A binder at this site has to cover a chemically mixed surface. Short stretches of helix and loop place methionine, valine, proline and phenylalanine beside threonines, asparagines and acidic side chains. Nonpolar groups generally gain from being shielded from water, whereas polar and charged groups pay for burial unless they find a partner. The problem is to satisfy both kinds at once. The target is a polynucleotide kinase (PNKP) phosphatase domain-containing protein, and the binder is a nanobody, a single antibody domain with three variable loops, CDR1, CDR2 and CDR3. All structures and binding effects here come from computation, and none has been measured.

Target sequence: MVVIFDLDGTLANIEHRRHLVTNGNHNWDKFYEECVNDTPNVPVMMIYKILQKQNDTTMAILSGRSEVVRKQTEDWLDTNFIKYDILKMRPENDYTPDEELKRKWMIEISNREMIFCVFDDRQKVVDMWRQEGLCCFQVAKVDF

Starting nanobody sequence: EVQLVESGGGLVQAGGSLRLSCVASGISYPLYFMAWYRQPPGNERDWVATIKDDDTRYADSVKGRFTVSRDNAKNTLYLQMNSLEPEDTATYYCWDLFSAIWGQGTLVTVSS

Modelled complex:
């Protein structure tokens, strides 16, 4: 079976760097570079590890995060002892909306019937997963 | 209630060593996954080191100079800092995975 996890706002807490791209700020380079300083989202990471222990389970991480920081992302996953089978990230200069991009990756990585469930936080993406007939657990956003 | 209290900070000359401690109280679980972060004056908090069971990870800027370790009998996390540089000047925080809480921090000042 395949299990799909989003990264930003799902496995990784990003509140410490959100200010770099909100309230009129557009410092996306710094925003992505700061990903090495994220704390893991503990409840989500614990569920990830429980599901990973199941036999014949493929762990896929599908992220709208730019490929420019693939090395930093792989390092963060290693730092937090998060092992994965598949890591898809947004190609440089690809401005496809997250929901369309992740739908494309879903088709590339597996047959739909093999996908057990999905974890994601963004409403547009969650809506896409559910329209595709998948069970999606929407991670609650902590606004403080 | 879980509390983390850092200690062992202070003023040290470049090239010197310090050992930081983080004592956890109010826990009902082993401290198996913990980290150190630091906040340089006027800057954001940076990751320093992580320990999970016997496995460790280090930021590139401290690799080979800093060693994280743990004593579960004392509910204590340690950071041994050697070959200190002025750039290591920061408030050092410990972080516990299960509680997702921060300590109050301990200041390390490294003088030229």
């Amino acid at each position: 079976m395949v299990v799909i996890f989003d990264l930003d706002g799902t496995l990784a807490n990003i509140e410490h760097r959100r200010h770099l791209v909100t309230n009129g700020n557009h410092n996306w380079d710094k925003f992505y570079e700061e990903c090495v300083n994220d704390t893991p989202n503990v409840p989500v990471m614990m569920i990830y590890k429980i599901l990973q222990k199941q036999n014949d389970t493929t762990m896929a991480i599908l992220s709208g995060r730019s490929e420019v920081v693939r090395k930093q992302t792989e390092d963060w996953l290693d730092t937090n002892f998060i092992k994965y089978d598949i890591l898809k990230m947004r190609p440089e200069n690809d401005y496809t909306p997250d929901e369309e991009l992740k739908r494309k990756w879903m088709i590339e990585i597996s047959n739909r019937e093999m996908i057990f469930c999905v974890f994601d936080d963004r409403q547009k993406v969650v809506d896409m997963w559910r329209q595709e007939g998948l069970c999606c657990f929407q991670v609650a956003k902590v606004d403080f | 209630e879980v509390q983390l209290v850092e200690s062992g900070g202070g003023l040290v000359q470049a090239g010197g060593s310090l050992r930081l401690s983080c004592v956890a109280s109010g826990i009902s679980y082993p401290l198996y996954f913990m980290a150190w972060y630091r906040q340089p004056p006027g800057n954001e908090r940076d990751w320093v080191a992580t320990i999970k069971d016997d496995d460790t990870r280090y930021a590139d800027s401290v690799k080979g100079r800093f060693t994280v370790s743990r004593d579960n009998a004392k509910n204590t996390l340690y950071l041994q800092m050697n070959s200190l540089e002025p750039e290591d000047t920061a408030t050092y925080y410990c972080w516990d995975l299960f509680s997702a809480i921060w300590g109050q921090g301990t200041l390390v000042t490294v003088s030229s």

Residues are numbered sequentially along each chain, so the nanobody's numbers follow no standard antibody scheme.

In the starting model, the target's Phe81 is surrounded by the binder's Phe33 from CDR1 and Lys52, Asp55 and Arg57 from CDR2. In CDR3, Trp95 and Leu97 cover the target's Thr39, Pro40, Val42 and Met45 between them. The framework also takes part: Tyr37 and Trp102 touch the target's Thr39, Trp47 makes a backbone hydrogen bond with its Asn37, and Glu44 hydrogen-bonds to its His19. The binder's Asp46 lies near a like charge, the target's Glu34.

Each variant is made from the best design so far, called the baseline, and is judged against it. Substitutions always refer to the nanobody and are carried forward only if they improve on the baseline.

The first substitution evaluated is R57H, and the result is predicted to be a far looser binder than the baseline. Arg57 in CDR2 forms a salt bridge with the target's Asp78 while lying against its Thr79 and Phe81. With histidine, the complex cannot be modelled reliably, so there are no new contacts to interpret. Histidine is shorter and mostly uncharged at neutral pH, and probably cannot replace the ion pair. Arg57 stays.

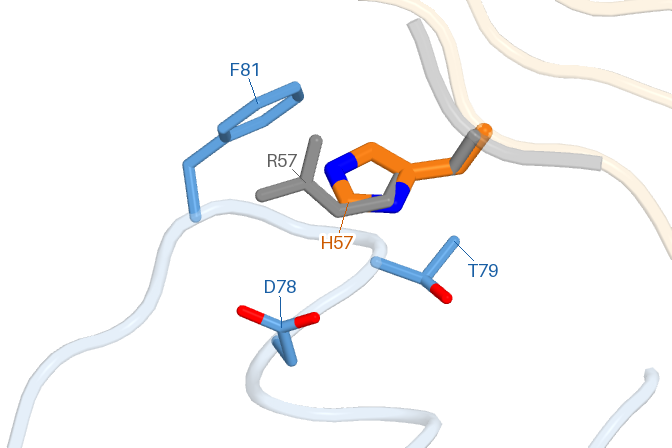
R57H beside the target's Asp78, Thr79 and Phe81, with the old side chain in gray, the new one in orange and target residues in blue. In every panel, a dashed line is a polar contact in that particular model; a bond that most other predictions lack is treated as absent in the text.

The predicted effect of Y32D on binding is an improvement. Position 32 lies in CDR1, and neither tyrosine nor aspartate holds a lasting contact with the target, so the contacts do not explain the gain. An indirect effect on the loop that carries the binder's Phe33 is possible, but that is conjecture. The Y32D variant becomes the baseline.

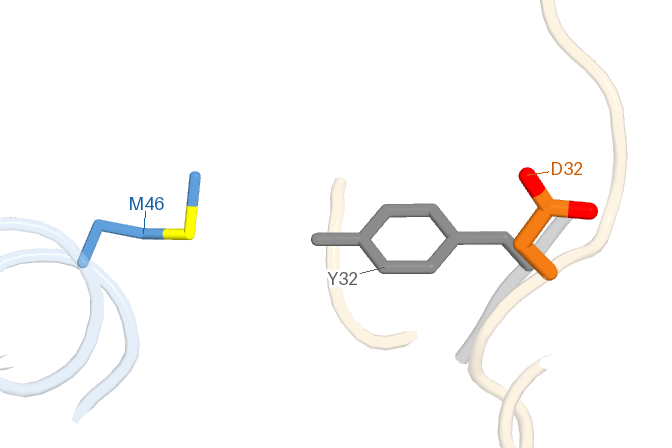
Y32D, shown with the target's Met46.

The S28T variant's modelled grip on the target is about as tight as before. This CDR1 position stays clear of the target with either residue. Threonine keeps the hydroxyl and adds a methyl group, a small change that plausibly matters little away from the interface. The baseline keeps Ser28.

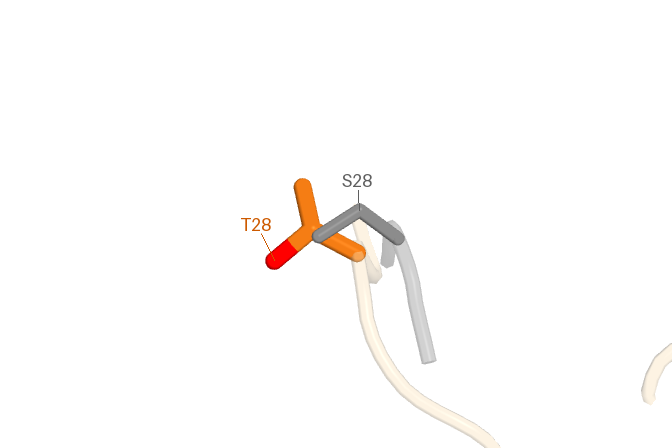
S28T, with no target residue near enough to be drawn.

With F33L+T50I, the binder is predicted to grip the target far worse. In the baseline, its Phe33 rests against the target's Met45, Asn80 and Phe81, while its Thr50 in CDR2 only grazes Thr79 and Phe81. The variant yields no dependable bound arrangement. Leucine lacks the broad face of an aromatic ring, and isoleucine adds bulk where threonine offers a hydroxyl. Either could disturb the fit around Phe81, and the pair cannot tell us which does. Neither is kept.

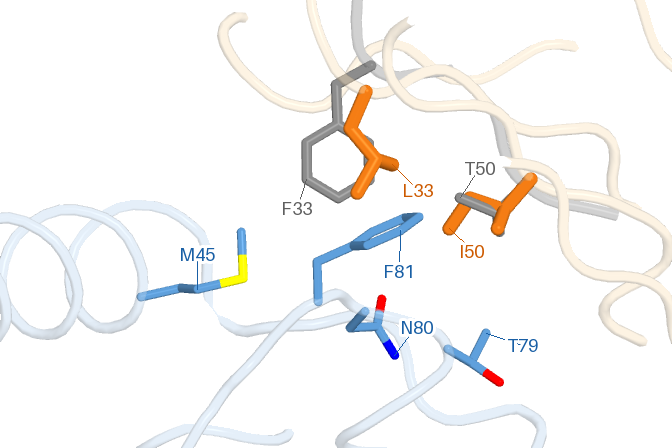
F33L+T50I, with the target's Met45, Thr79, Asn80 and Phe81.

For K52M, predicted affinity is severely compromised. Lys52 in CDR2 lies against the target's Phe81, and with methionine the binder's placement becomes uncertain. Methionine is a reasonable mimic of lysine's hydrocarbon chain but lacks its charged tip. The result suggests that this position contributes more than a nonpolar surface, and Lys52 remains.

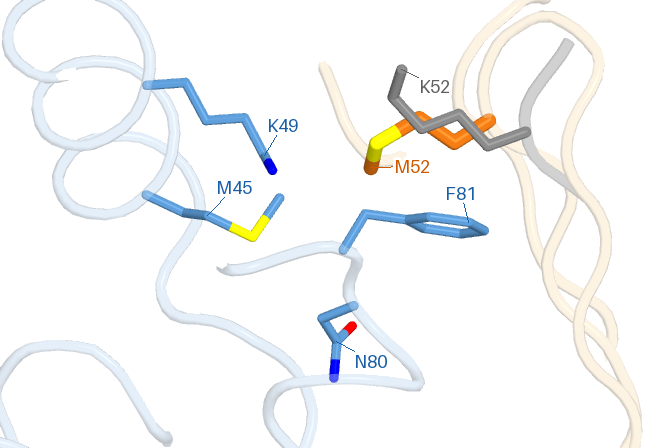
K52M, with the target's Met45, Lys49, Asn80 and Phe81.

Next to be evaluated is L97K, which gives a looser predicted binder than the baseline. Leu97 in CDR3 touches the target's Val42 and Met45, and lysine touches them too, but the binder's Phe33 loses its contact with Met45. Notice that keeping a contact does not guarantee keeping its value. Lysine brings a charge toward nonpolar side chains that cannot compensate it, a likely cost in addition to the lost packing. The substitution is dropped.

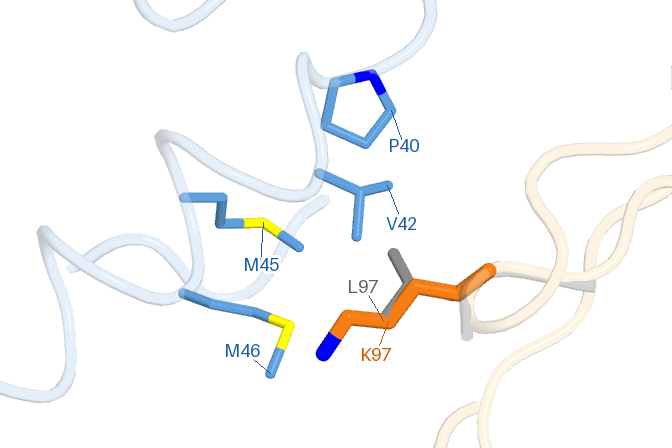
L97K, with the target's Pro40, Val42, Met45 and Met46.

Judged against the baseline, the computed effect of K52R is a large reduction in binding. The contact that the binder's Lys52 makes with the target's Phe81 gives way to a model too uncertain to read. Arginine preserves the positive charge, so charge alone is evidently insufficient. Its longer reach and wide, flat tip may fit poorly among the side chains gathered around Phe81. The baseline is unchanged.

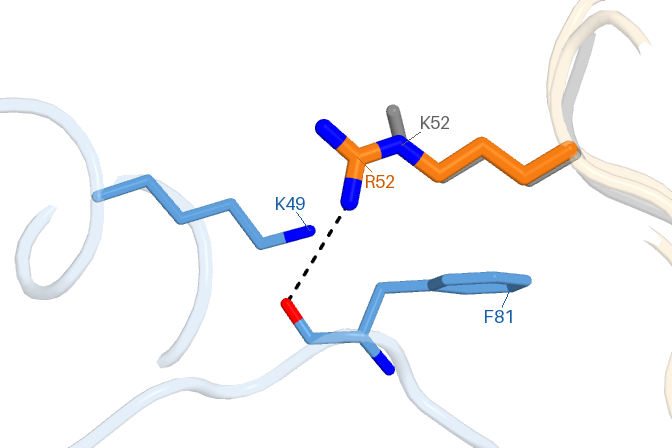
K52R, with the target's Lys49 and Phe81.

The R57Q variant's grip is predicted to be far looser than the baseline's. No trustworthy complex emerges once the binder's Arg57 is gone. Glutamine can donate hydrogen bonds, but it is neutral and shorter, so it cannot form the salt bridge to the target's Asp78 and may cover less of Thr79 and Phe81. Polarity appears to be a poor substitute for charge and reach, and arginine is retained.

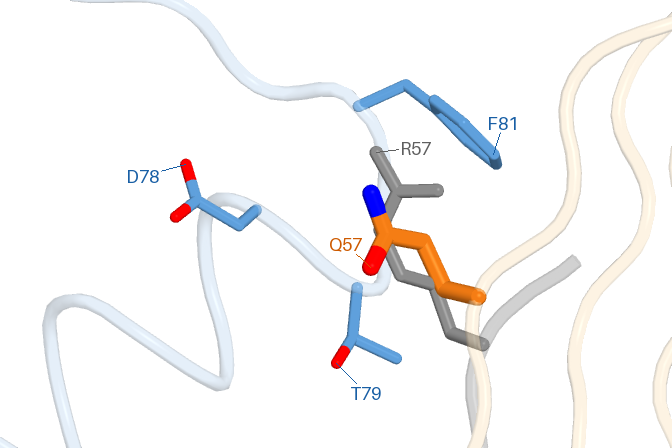
R57Q, with the target's Asp78, Thr79 and Phe81.

With K52L, the binder grips the target far worse in the prediction. Leucine might seem a natural partner for the target's Phe81, yet no well-defined binding mode survives the replacement of the binder's Lys52. As with methionine, a wholly nonpolar side chain does not reproduce what lysine supplies. The contact with Phe81 alone does not explain such sensitivity. Lys52 stays.

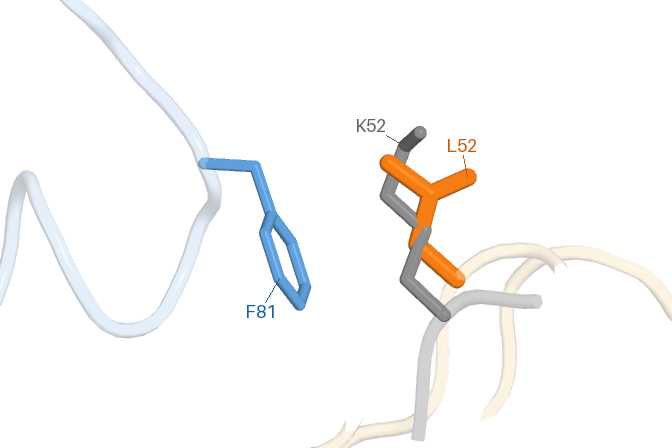
K52L beside the target's Phe81.

The computed affinity of D55F is compromised. Asp55 in CDR2 touches the target's Phe81, and the new phenylalanine does the same, so the contacts offer no clear cause. Aspartate often stabilizes tight turns, and here it might also help to organize the binder's nearby Lys52 and Arg57. Whatever the reason, setting one aromatic ring against another brings no net benefit, and Asp55 is kept.

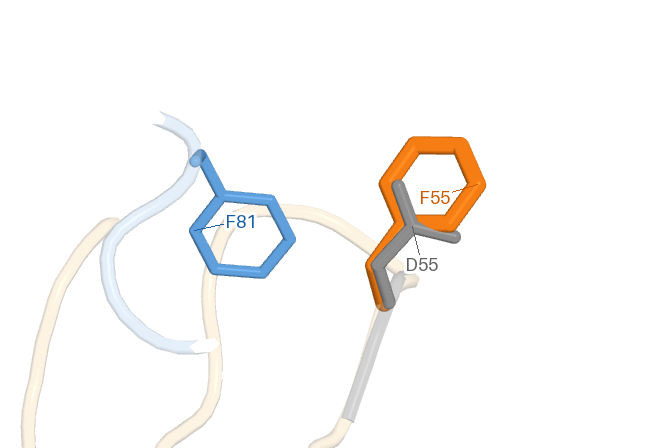
D55F beside the target's Phe81.

When R57Y is evaluated, the resulting binder is predicted to be far looser than the baseline. Tyrosine could in principle offer a ring to the target's Phe81 and a hydroxyl to its Asp78, but the model finds no convincing way to seat this variant. Histidine, glutamine and tyrosine differ widely in shape, and all give up the salt bridge. That shared loss is the simplest explanation, and Arg57 remains.

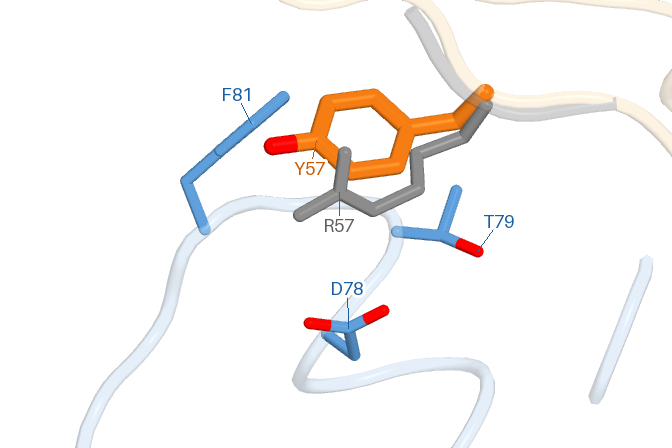
R57Y laid onto the baseline's pose, with the target's Asp78, Thr79 and Phe81.

The effect of F33N on modelled binding is a large reduction. The binder's Phe33 spans the target's Met45, Asn80 and Phe81, whereas the asparagine variant has no reliable placement. A small amide covers much less surface than a phenyl ring and is more costly to remove from water. Because this substitution comes alone, it shows directly that the prediction is sensitive to position 33. Phenylalanine stays.

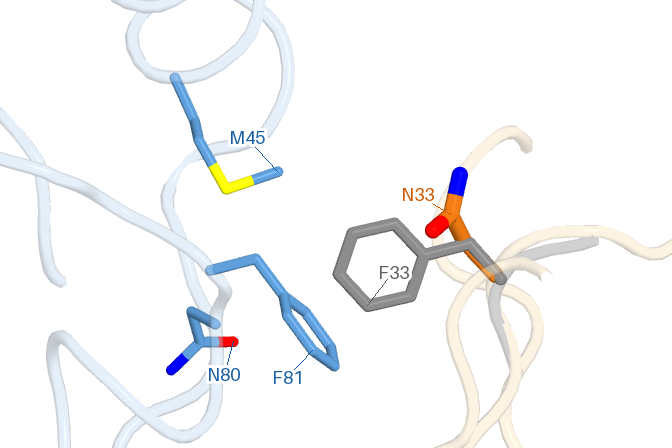
F33N, with the target's Met45, Asn80 and Phe81.

The S28T+D32Y variant's predicted grip is looser than the baseline's. Neither CDR1 position makes a persistent contact with the target before or after, although the binder's Phe98 now settles against the target's Met46. Since S28T alone is neutral, the return to tyrosine at position 32 is the likely cause, in agreement with the earlier gain from Y32D. Note that a design can add a contact and still lose ground. Ser28 and Asp32 remain.

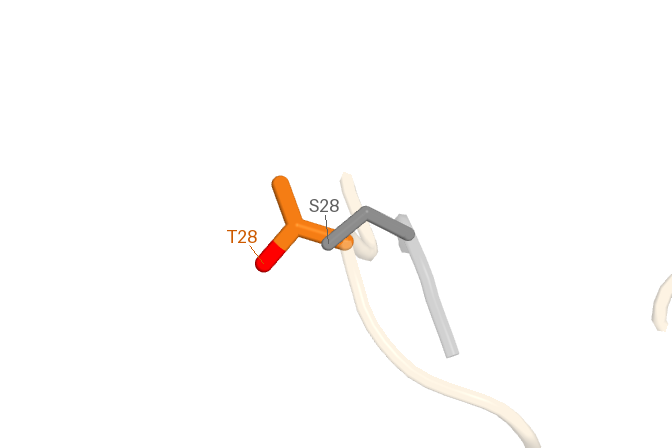
The S28T substitution of this pair, with no target residue within drawing range.

With F33R+D55N, the binder is expected to grip the target far worse. Its Phe33 and Asp55 both border the target's Phe81 in the baseline, and the double variant cannot be positioned with any certainty. Arginine would bring a charge into the largely nonpolar space by Met45 and Phe81, while asparagine removes a negative charge from CDR2. The outcome fits a preference for phenylalanine at position 33, but the two effects cannot be separated. Both substitutions are discarded.

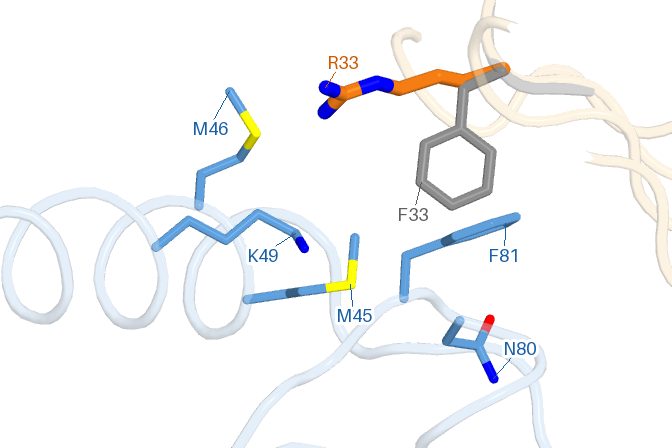
The F33R substitution of this pair laid onto the baseline's pose, with the target's Met45, Met46, Lys49, Asn80 and Phe81.

For F98Y, predicted affinity is improved. Phe98 in CDR3 only brushes the target's Met46, whereas tyrosine sits firmly against it, and the binder's Ala100 gains a contact with the target's Val42. Aromatic rings pair well with methionine's polarizable sulfur, and the added hydroxyl may suit a partly exposed position. Closer seating of CDR3 is a plausible source of the gain. The new baseline carries Y32D+F98Y.

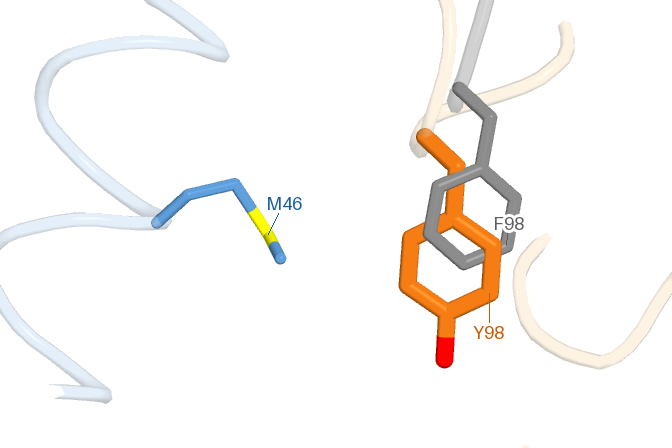
F98Y beside the target's Met46.

The substitution now evaluated is W95E, and it produces a far looser predicted binder than the baseline. Trp95 in CDR3 covers the target's Thr39, Pro40 and Val42, while glutamate leaves the complex without a credible geometry. None of those target residues offers a positive charge, so burying a carboxylate against them is probably expensive. The substitution is not carried forward.

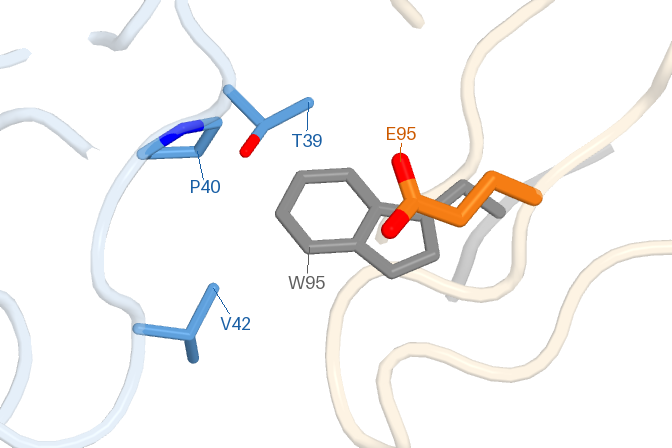
W95E, with the target's Thr39, Pro40 and Val42.

The computed effect of W95I+L97Y, judged against the baseline, is an improvement. Where the binder's Trp95 covers the target's Thr39, Pro40 and Val42, isoleucine only skims Thr39. Meanwhile the binder's Leu97, which in this baseline makes just glancing contact with the target's Pro40, Val42, Met45 and Asn80, gives way to a tyrosine lying against Thr39 and Pro40. The binder's Phe33 gains contacts with Pro40 and Val42, although its Tyr37 loses Thr39 and its Ala100 loses Val42.

One reading is that the smaller residue at position 95 makes room for neighbouring rings to take over the tryptophan's surface. Neither substitution is tested alone, so the credit belongs to the pair, and both enter the baseline.

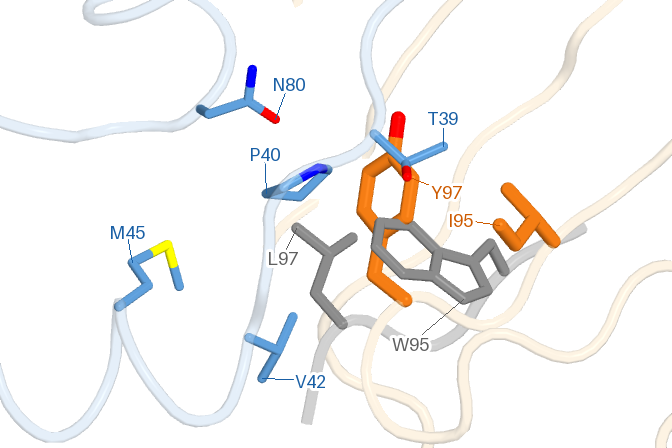
W95I+L97Y, with the target's Thr39, Pro40, Val42, Met45 and Asn80.

The K52T variant's grip on the target is predicted to be looser than before. Threonine still touches the target's Phe81, as lysine does, but the binder's Phe33 loses its own contact with that ring. This hints that Lys52 helps to maintain the arrangement of its neighbours around Phe81. The loss is milder than with methionine, arginine or leucine, though those are tested on an earlier baseline. Lys52 is retained.

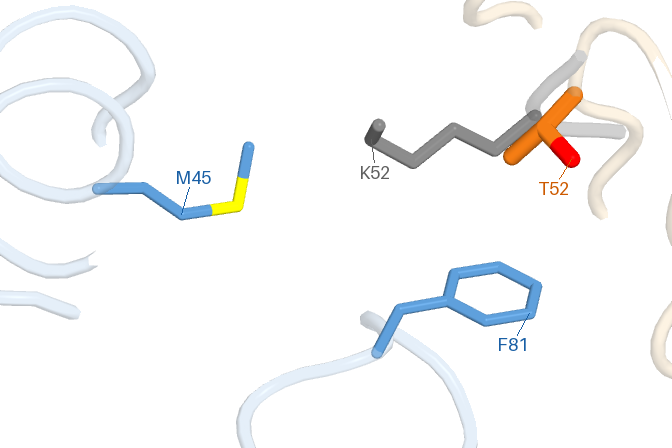
K52T, with the target's Met45 and Phe81.

The best design overall is therefore Y32D+W95I+L97Y+F98Y. It is predicted to bind far better than the starting nanobody, and its interface is modelled with confidence.

Final nanobody sequence: EVQLVESGGGLVQAGGSLRLSCVASGISYPLDFMAWYRQPPGNERDWVATIKDDDTRYADSVKGRFTVSRDNAKNTLYLQMNSLEPEDTATYYCIDYYSAIWGQGTLVTVSS

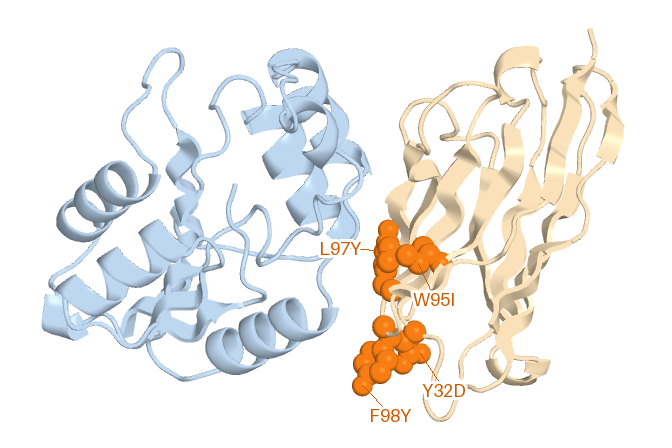
The whole final complex, with the target in pale blue, the binder in pale orange and the side chains that differ from the start as orange spheres.

Around the target's Asp78, Thr79 and Phe81, the predictions favor keeping the binder's starting chemistry: Arg57 for the salt bridge, Lys52 and Asp55 beside the ring, and Phe33 reaching from Phe81 across Met45, Val42 and Pro40. Along the target's Thr39, Pro40 and Met46, they favor uncharged side chains and aromatic coverage, with Tyr97 accompanied by the smaller Ile95, and Tyr98 against the methionine. They also favor aspartate over tyrosine at binder position 32, for reasons the contacts do not reveal.

The framework completes the modelled interface, with Tyr37, Asp46 and Trp47 meeting the target's Asn37 and Trp102 meeting its Thr39. These positions are untested, as is any cost of leaving the binder's Asp46 near the target's Glu34. What the predictions disfavor is a charge at binder position 95 or 97, a small polar residue at 33, a bulky ring at 55, and every replacement tried for Lys52 or Arg57, however conservative it looks.